# Fitting a minibinder to a HicB antitoxin

A glutamine sits on a strand of our target, a polar side chain in a site that also offers aromatic rings and acidic helix residues. The target is a type II toxin-antitoxin system HicB family antitoxin from Succinivibrionaceae, and the binder is an 83-residue minibinder.

Target sequence: MDINDYLKYSASIRKGDRFFIISIDGNGWEGALSQGRDMEEARMMAKEAIYDYIEGLVEFKKRVPVPTVIDDGSRFIIDVGYDTALKIMLRNTMIDMMVRPAELARRLKVSNQRLNSILSFRKTTGLNALADCFNALGKPLSITLWDQRQINSNLSEITKKEYF

Starting binder: MKTKKQKLIEKLIEKMKKEVKKEVGKNKELVKEINEILDKLKGDPPNAVKYQELIIEALVSHGATNSQFRSLFGKYFAIFFTV

Backbone model:
Amino acid sequence: MDINDYLKYSASIRKGDRFFIISIDGNGWEGALSQGRDMEEARMMAKEAIYDYIEGLVEFKKRVPVPTVIDDGSRFIIDVGYDTALKIMLRNTMIDMMVRPAELARRLKVSNQRLNSILSFRKTTGLNALADCFNALGKPLSITLWDQRQINSNLSEITKKEYF
Amino acid sequence: MKTKKQKLIEKLIEKMKKEVKKEVGKNKELVKEINEILDKLKGDPPNAVKYQELIIEALVSHGATNSQFRSLFGKYFAIFFTV
């Protein structure tokens, strides 16, 4: 999983019968809708729609799908931030490994309440707390800085260094 | 014979009806309107977006708050669009 897959979302806004409706782009995202009395309220509520949808997927033990990001000027772009993207990756990892939050809390030697706070999409969680969760799953994070203009020319060199 | 997906949809519809009663139960006209839409959704899952929009219109028409909207709407519809 790549953190950039879950960082950004695109959305369209259209006029419904009485209100504006915002829809999140992507296969598996069709139910991520919000509404607003005007376009500005609908844009503000788009992030809440993403969170509500992810919470629904997690509640039913479904992986969060990678969104389709349309970034050609025809859509609104929503950036949920790195802590949210890592929480999505963490939830998908827990689902893939069949690790429940209570088991992860035991591995980390923290309370169930503390782990629920760490995993909440409605709270900010520090990078170290998230990294501890991934370490406890045997999936340690690796962070690499890239020059946008040099990504393709540098991939082979970086790949060798990433594997030691 | 019911499939695993059909059984899940029926369970979700029941959960959504309970949440509707919990959140907007004092507005009996709204509860009736949403439950009728949910019964149509139960019988026509491939058109789930249509029914989701009808529920949005019902909630907005009755002055529902954003909190009521999110609690009735977002997470339960996620399942209709997953494989």

Every structure and effect on binding here is a prediction model's presumably reasonable guess, not a measurement.

## Along the target's strands

Problem: What does E57Y, in binder helix 3, do to the starting design?

Solution: It is predicted to be harmless, with no real gain. Glutamate lies near the target's like-charged D17, whereas tyrosine hydrogen-bonds to D17 and rests against it and F19. These contacts look better, so they don't explain the tie. The start remains the working design.

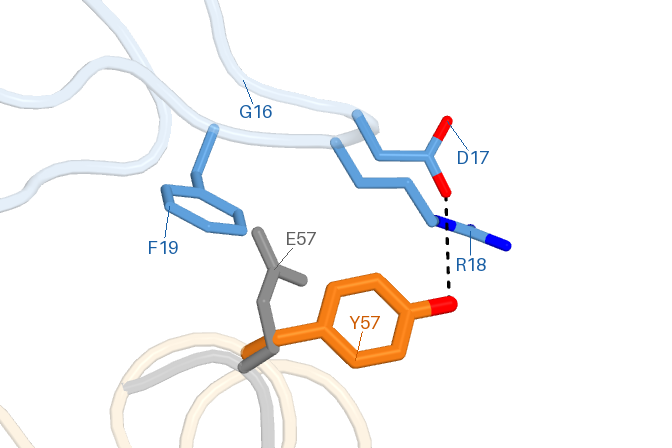
E57Y beside target G16, D17, R18 and F19, with the old side chain gray, the new one orange and target residues blue. Only one of the repeated predictions is pictured each time, with dashes for its possible hydrogen bonds; the description keeps to bonds found in a majority of the models.

Problem: How does F69Q, in helix 4, fare?

Solution: It comes out behind in the prediction and is dropped. Phenylalanine lies against the target's S34 and Q35; with glutamine, the binder cannot be placed reliably. This position probably needs a nonpolar side chain.

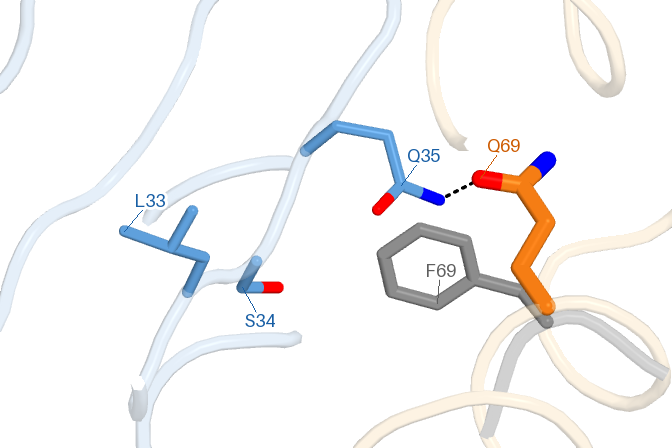
F69Q with target L33, S34 and Q35.

Problem: What about F73K, one turn along the helix?

Solution: It is predicted to stabilize the complex and joins the working design. Phenylalanine has no steady partner, but lysine hydrogen-bonds to the target's Q35, suggesting that a donor suits this spot. Binder K15 also gains a salt bridge to target E59.

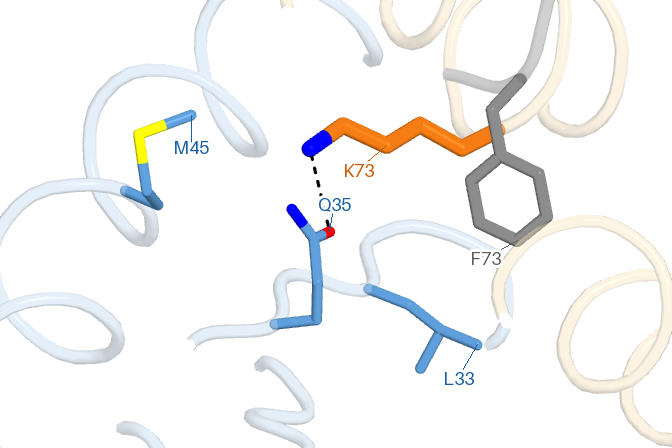
F73K with target L33, Q35 and M45.

Problem: What happens when E57Q removes a charge from helix 3?

Solution: The mutant is expected to be a weaker binder and is set aside. Glutamine keeps the contact with target F19 and replaces repulsion from D17 with a hydrogen bond, which leaves the loss unexplained.

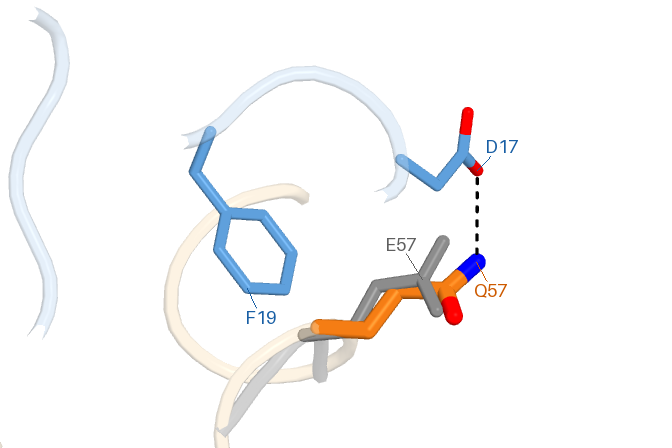
E57Q with target D17 and F19.

## The target's acidic helix and neighboring strand

Problem: How does helix 4 respond to R70H?

Solution: The mutation is predicted to be harmful, so arginine stays. Although near the target's positive R122, arginine forms salt bridges with D52 and E55. Histidine only touches target E48 and hydrogen-bonds to D52, and binder K15 loses its bridge. A short, mostly neutral ring seems a poorer match for these acids.

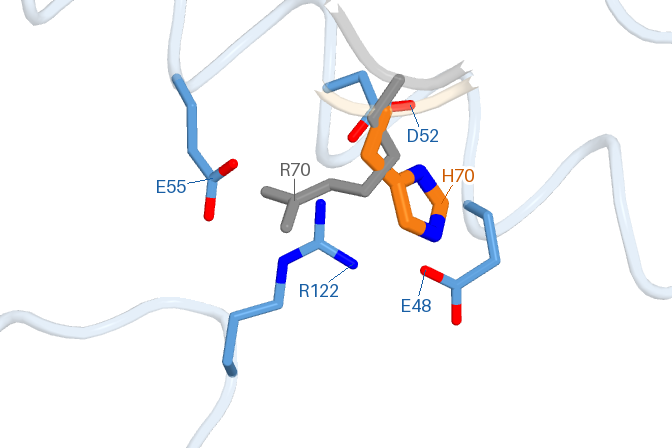
R70H with target E48, D52, E55 and R122.

Problem: What follows from pairing I56M in helix 3 with K75N in helix 4?

Solution: The pair comes out far behind in the prediction and is discarded. Beforehand, I56 nestles against target F19, L33 and Q35, and K75 pairs with target E59; afterward, no trustworthy arrangement emerges. Altered packing, lost charge or both could be responsible.

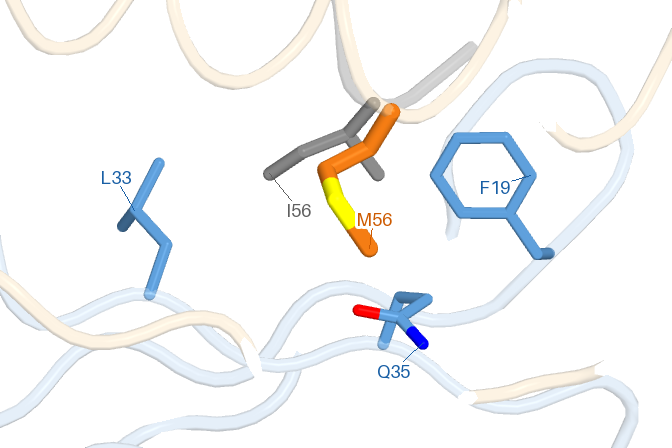
I56M laid onto the earlier design's pose, with target F19, L33 and Q35.

Problem: What does F69L do in helix 4?

Solution: Leucine is predicted to be tolerated, but is not adopted. It merely grazes the target's Q35, where phenylalanine makes fuller contact, so the ring appears dispensable.

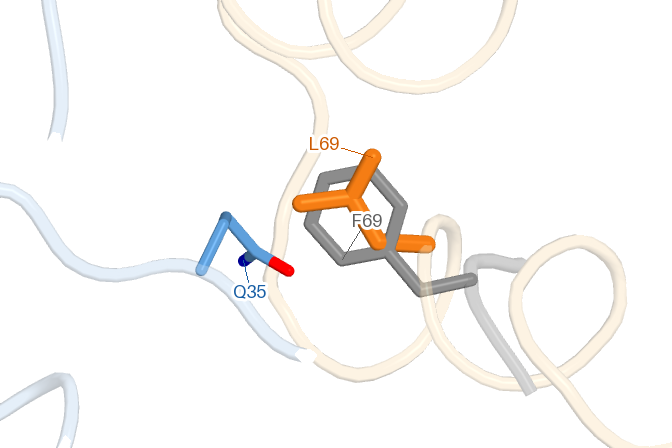
F69L with target Q35.

Problem: And F69I, at the same position?

Solution: It comes out level in the prediction, and the working design is unchanged. Isoleucine keeps the contact with target Q35. Binder R70 reaches target E48 and binder K73 bonds to the target's L33 backbone, while binder Q52 loses its packing against target G31. Nonpolar character seems to matter more here than shape.

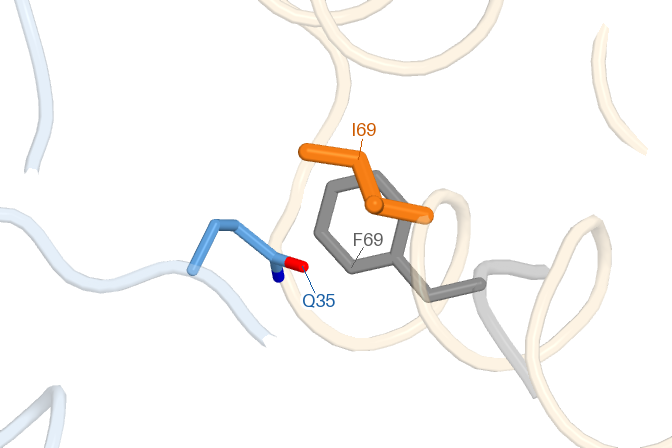
F69I with target Q35.

Problem: Where does K73I, in helix 4, leave us?

Solution: It is predicted to destabilize the complex, so lysine remains. The hydrogen bond to target Q35 disappears and isoleucine finds no lasting partner, although binder R70 gains contact with target E48. Like phenylalanine, isoleucine lacks the polar tip this position apparently prefers.

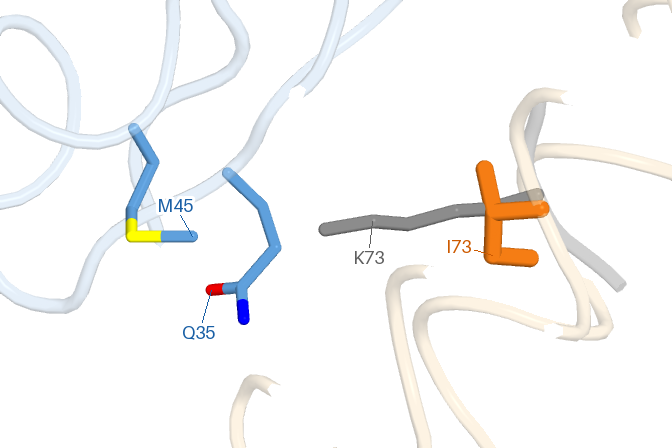
K73I with target Q35 and M45.

## The target's loop around F19

Problem: What comes of shortening a helix 3 acid with E57D?

Solution: This mutant falls behind in the prediction and is dropped. Aspartate trades glutamate's place near target D17 and F19 for a salt bridge with R18, and binder F81 gains contact with target G28. However, binder R70 loses packing against target D52, and binder K73 its bond to target Q35. The losses may outweigh the gains.

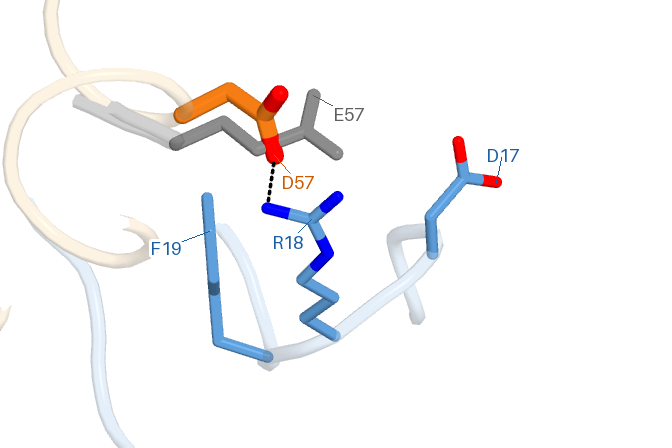
E57D with target D17, R18 and F19.

Problem: How does E57I, at that same site, compare?

Solution: It is predicted to be strongly advantageous and enters the working design. Isoleucine keeps the contact with target F19 without repelling D17, and the binder shifts. Its V60 meets target Q35 and its K73 forms a salt bridge with target D52, while its K15, Q52 and I56 give up some contacts. Since glutamine and tyrosine also remove the charge without benefit, a compact nonpolar shape is the likelier explanation.

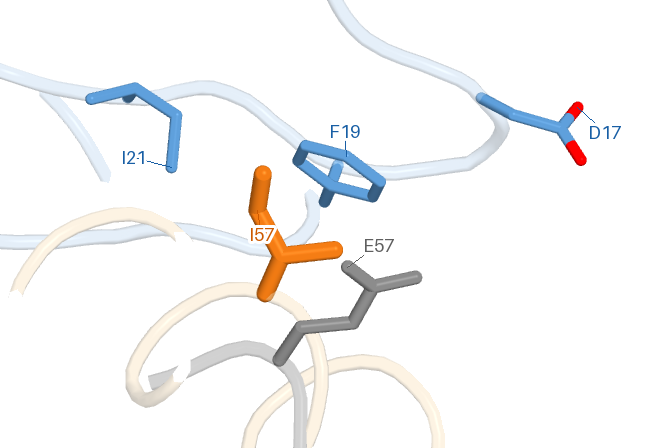
E57I with target D17, F19 and I21.

## The target's helix face and the loop around G31

Problem: What do F69I and G74K do together in helix 4?

Solution: The mutant is expected to be a stronger binder, and both mutations are carried forward. I69 preserves the contact with target Q35. Where glycine had no steady partner, K74 forms a salt bridge with target D52, taking over from K73. Binder Q52, I57 and A64 gain contacts with target G31, I21 and R37, respectively. The earlier tie for F69I points toward G74K, but the background has changed, so credit is uncertain.

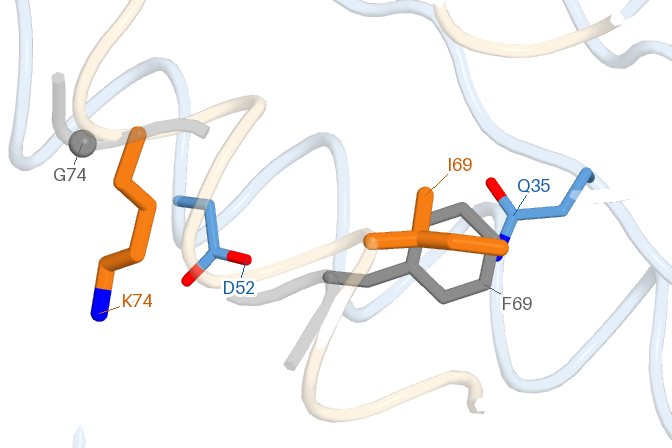
F69I and G74K with target Q35 and D52.

Problem: How about I56H in helix 3 with F81Y in helix 4?

Solution: Together they are predicted to be severely damaging, and neither is kept. Histidine still touches target L33 and now hydrogen-bonds to Q35. Phenylalanine covers target Y53, G56, L57 and F60, whereas tyrosine only brushes F60 and K62. The binder shifts, making other contacts but pulling its Q52 off target G31 and L33. Added polarity at either position may disturb the fit.

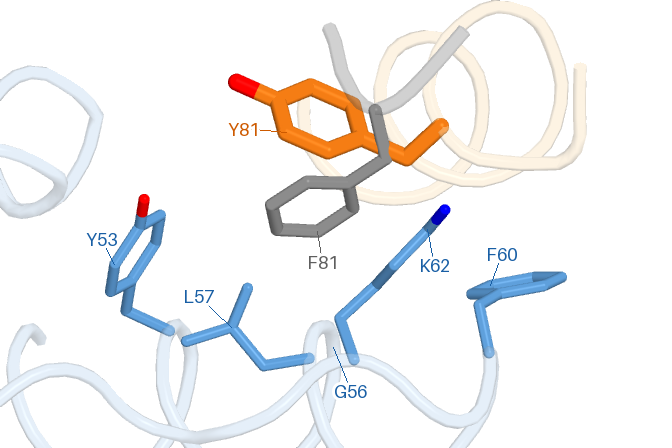
F81Y with target Y53, G56, L57, F60 and K62.

Problem: What is the effect of Q52L in helix 3?

Solution: The prediction shows a tie, and glutamine stays. Leucine gives up a hydrogen bond to the target's G31 backbone but still lies against G31 and L33, so packing may suffice.

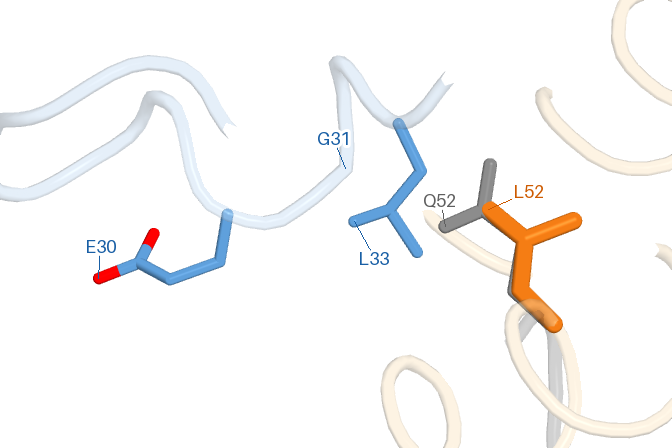
Q52L with target E30, G31 and L33.

Problem: What do A78Y and F80Y bring to helix 4?

Solution: They are predicted to be harmless, without advancing the working design. Y78 keeps alanine's contact with target F60 and hydrogen-bonds to E59. Y80 keeps phenylalanine's contacts with target G31 and Y53 and hydrogen-bonds to both, while binder V60 moves from target Q35 to R37. Perhaps the new bonds only repay the cost of displacing water.

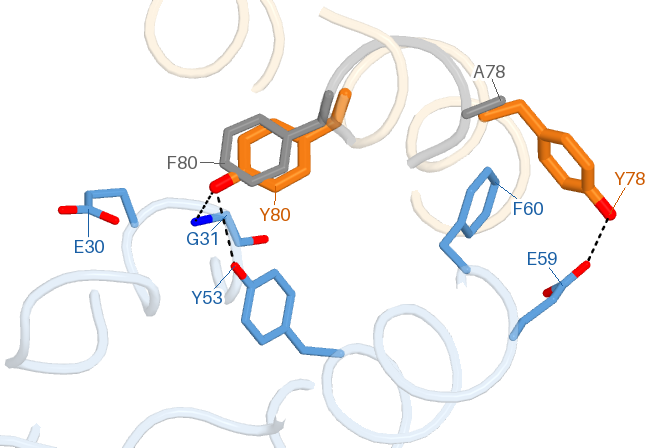
A78Y and F80Y with target E30, G31, Y53, E59 and F60.

Problem: How do V49N in helix 3 and F81Q in helix 4 fare together?

Solution: The pair is predicted to be harmful and is not kept. Asparagine touches target E30 as valine does. Glutamine retains target F60 and hydrogen-bonds to K62, but abandons Y53, G56 and L57, while binder F77 moves from target D52 to L57 and F60. Lost aromatic packing is a plausible cause, though neither mutation is tested alone.

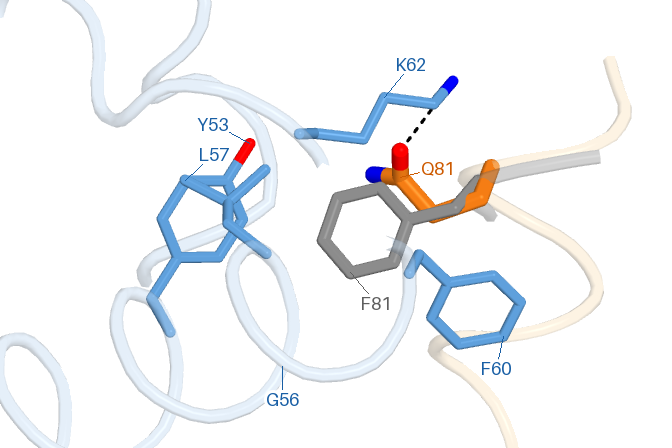
F81Q with target Y53, G56, L57, F60 and K62.

## The whole interface

The best design carries E57I, F69I, F73K and G74K. It comes out far ahead of the start in the prediction, with a confidently modelled interface.

Final binder: MKTKKQKLIEKLIEKMKKEVKKEVGKNKELVKEINEILDKLKGDPPNAVKYQELIIIALVSHGATNSQIRSLKKKYFAIFFTV

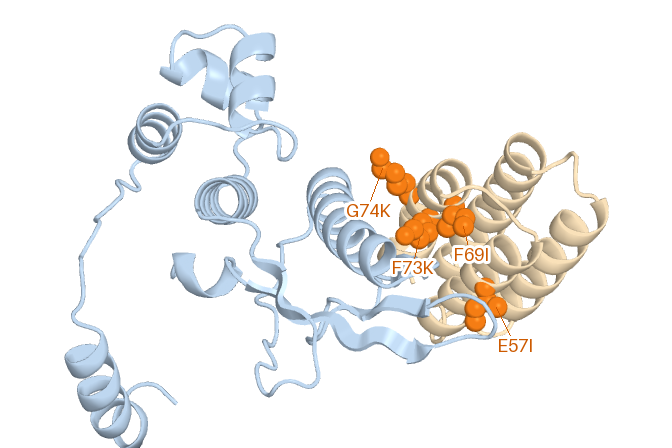
The final complex, with the target pale blue, the binder pale orange and side chains that differ from the start as orange spheres.

Against the target's strands and F19 loop, the predictions favor nonpolar binder residues: I56, V60, a hydrophobic side chain at 69 and especially isoleucine at 57. Alongside them, lysine is preferred at 73, where it bonds to the target's L33 backbone, while binder position 52 accepts glutamine or leucine.

Against the target's helix, they favor long, positive side chains, R70 and K74, facing the acidic patch of target E48 and D52. Binder rings F77, F80 and F81 cover the surface from target Y53 to F60.

They disfavor glutamine or an acid at binder position 57, glutamine at 69, histidine at 70 and nonpolar residues at 73. Replacing binder I56 or F81 also looks risky, though that evidence comes only from paired mutations.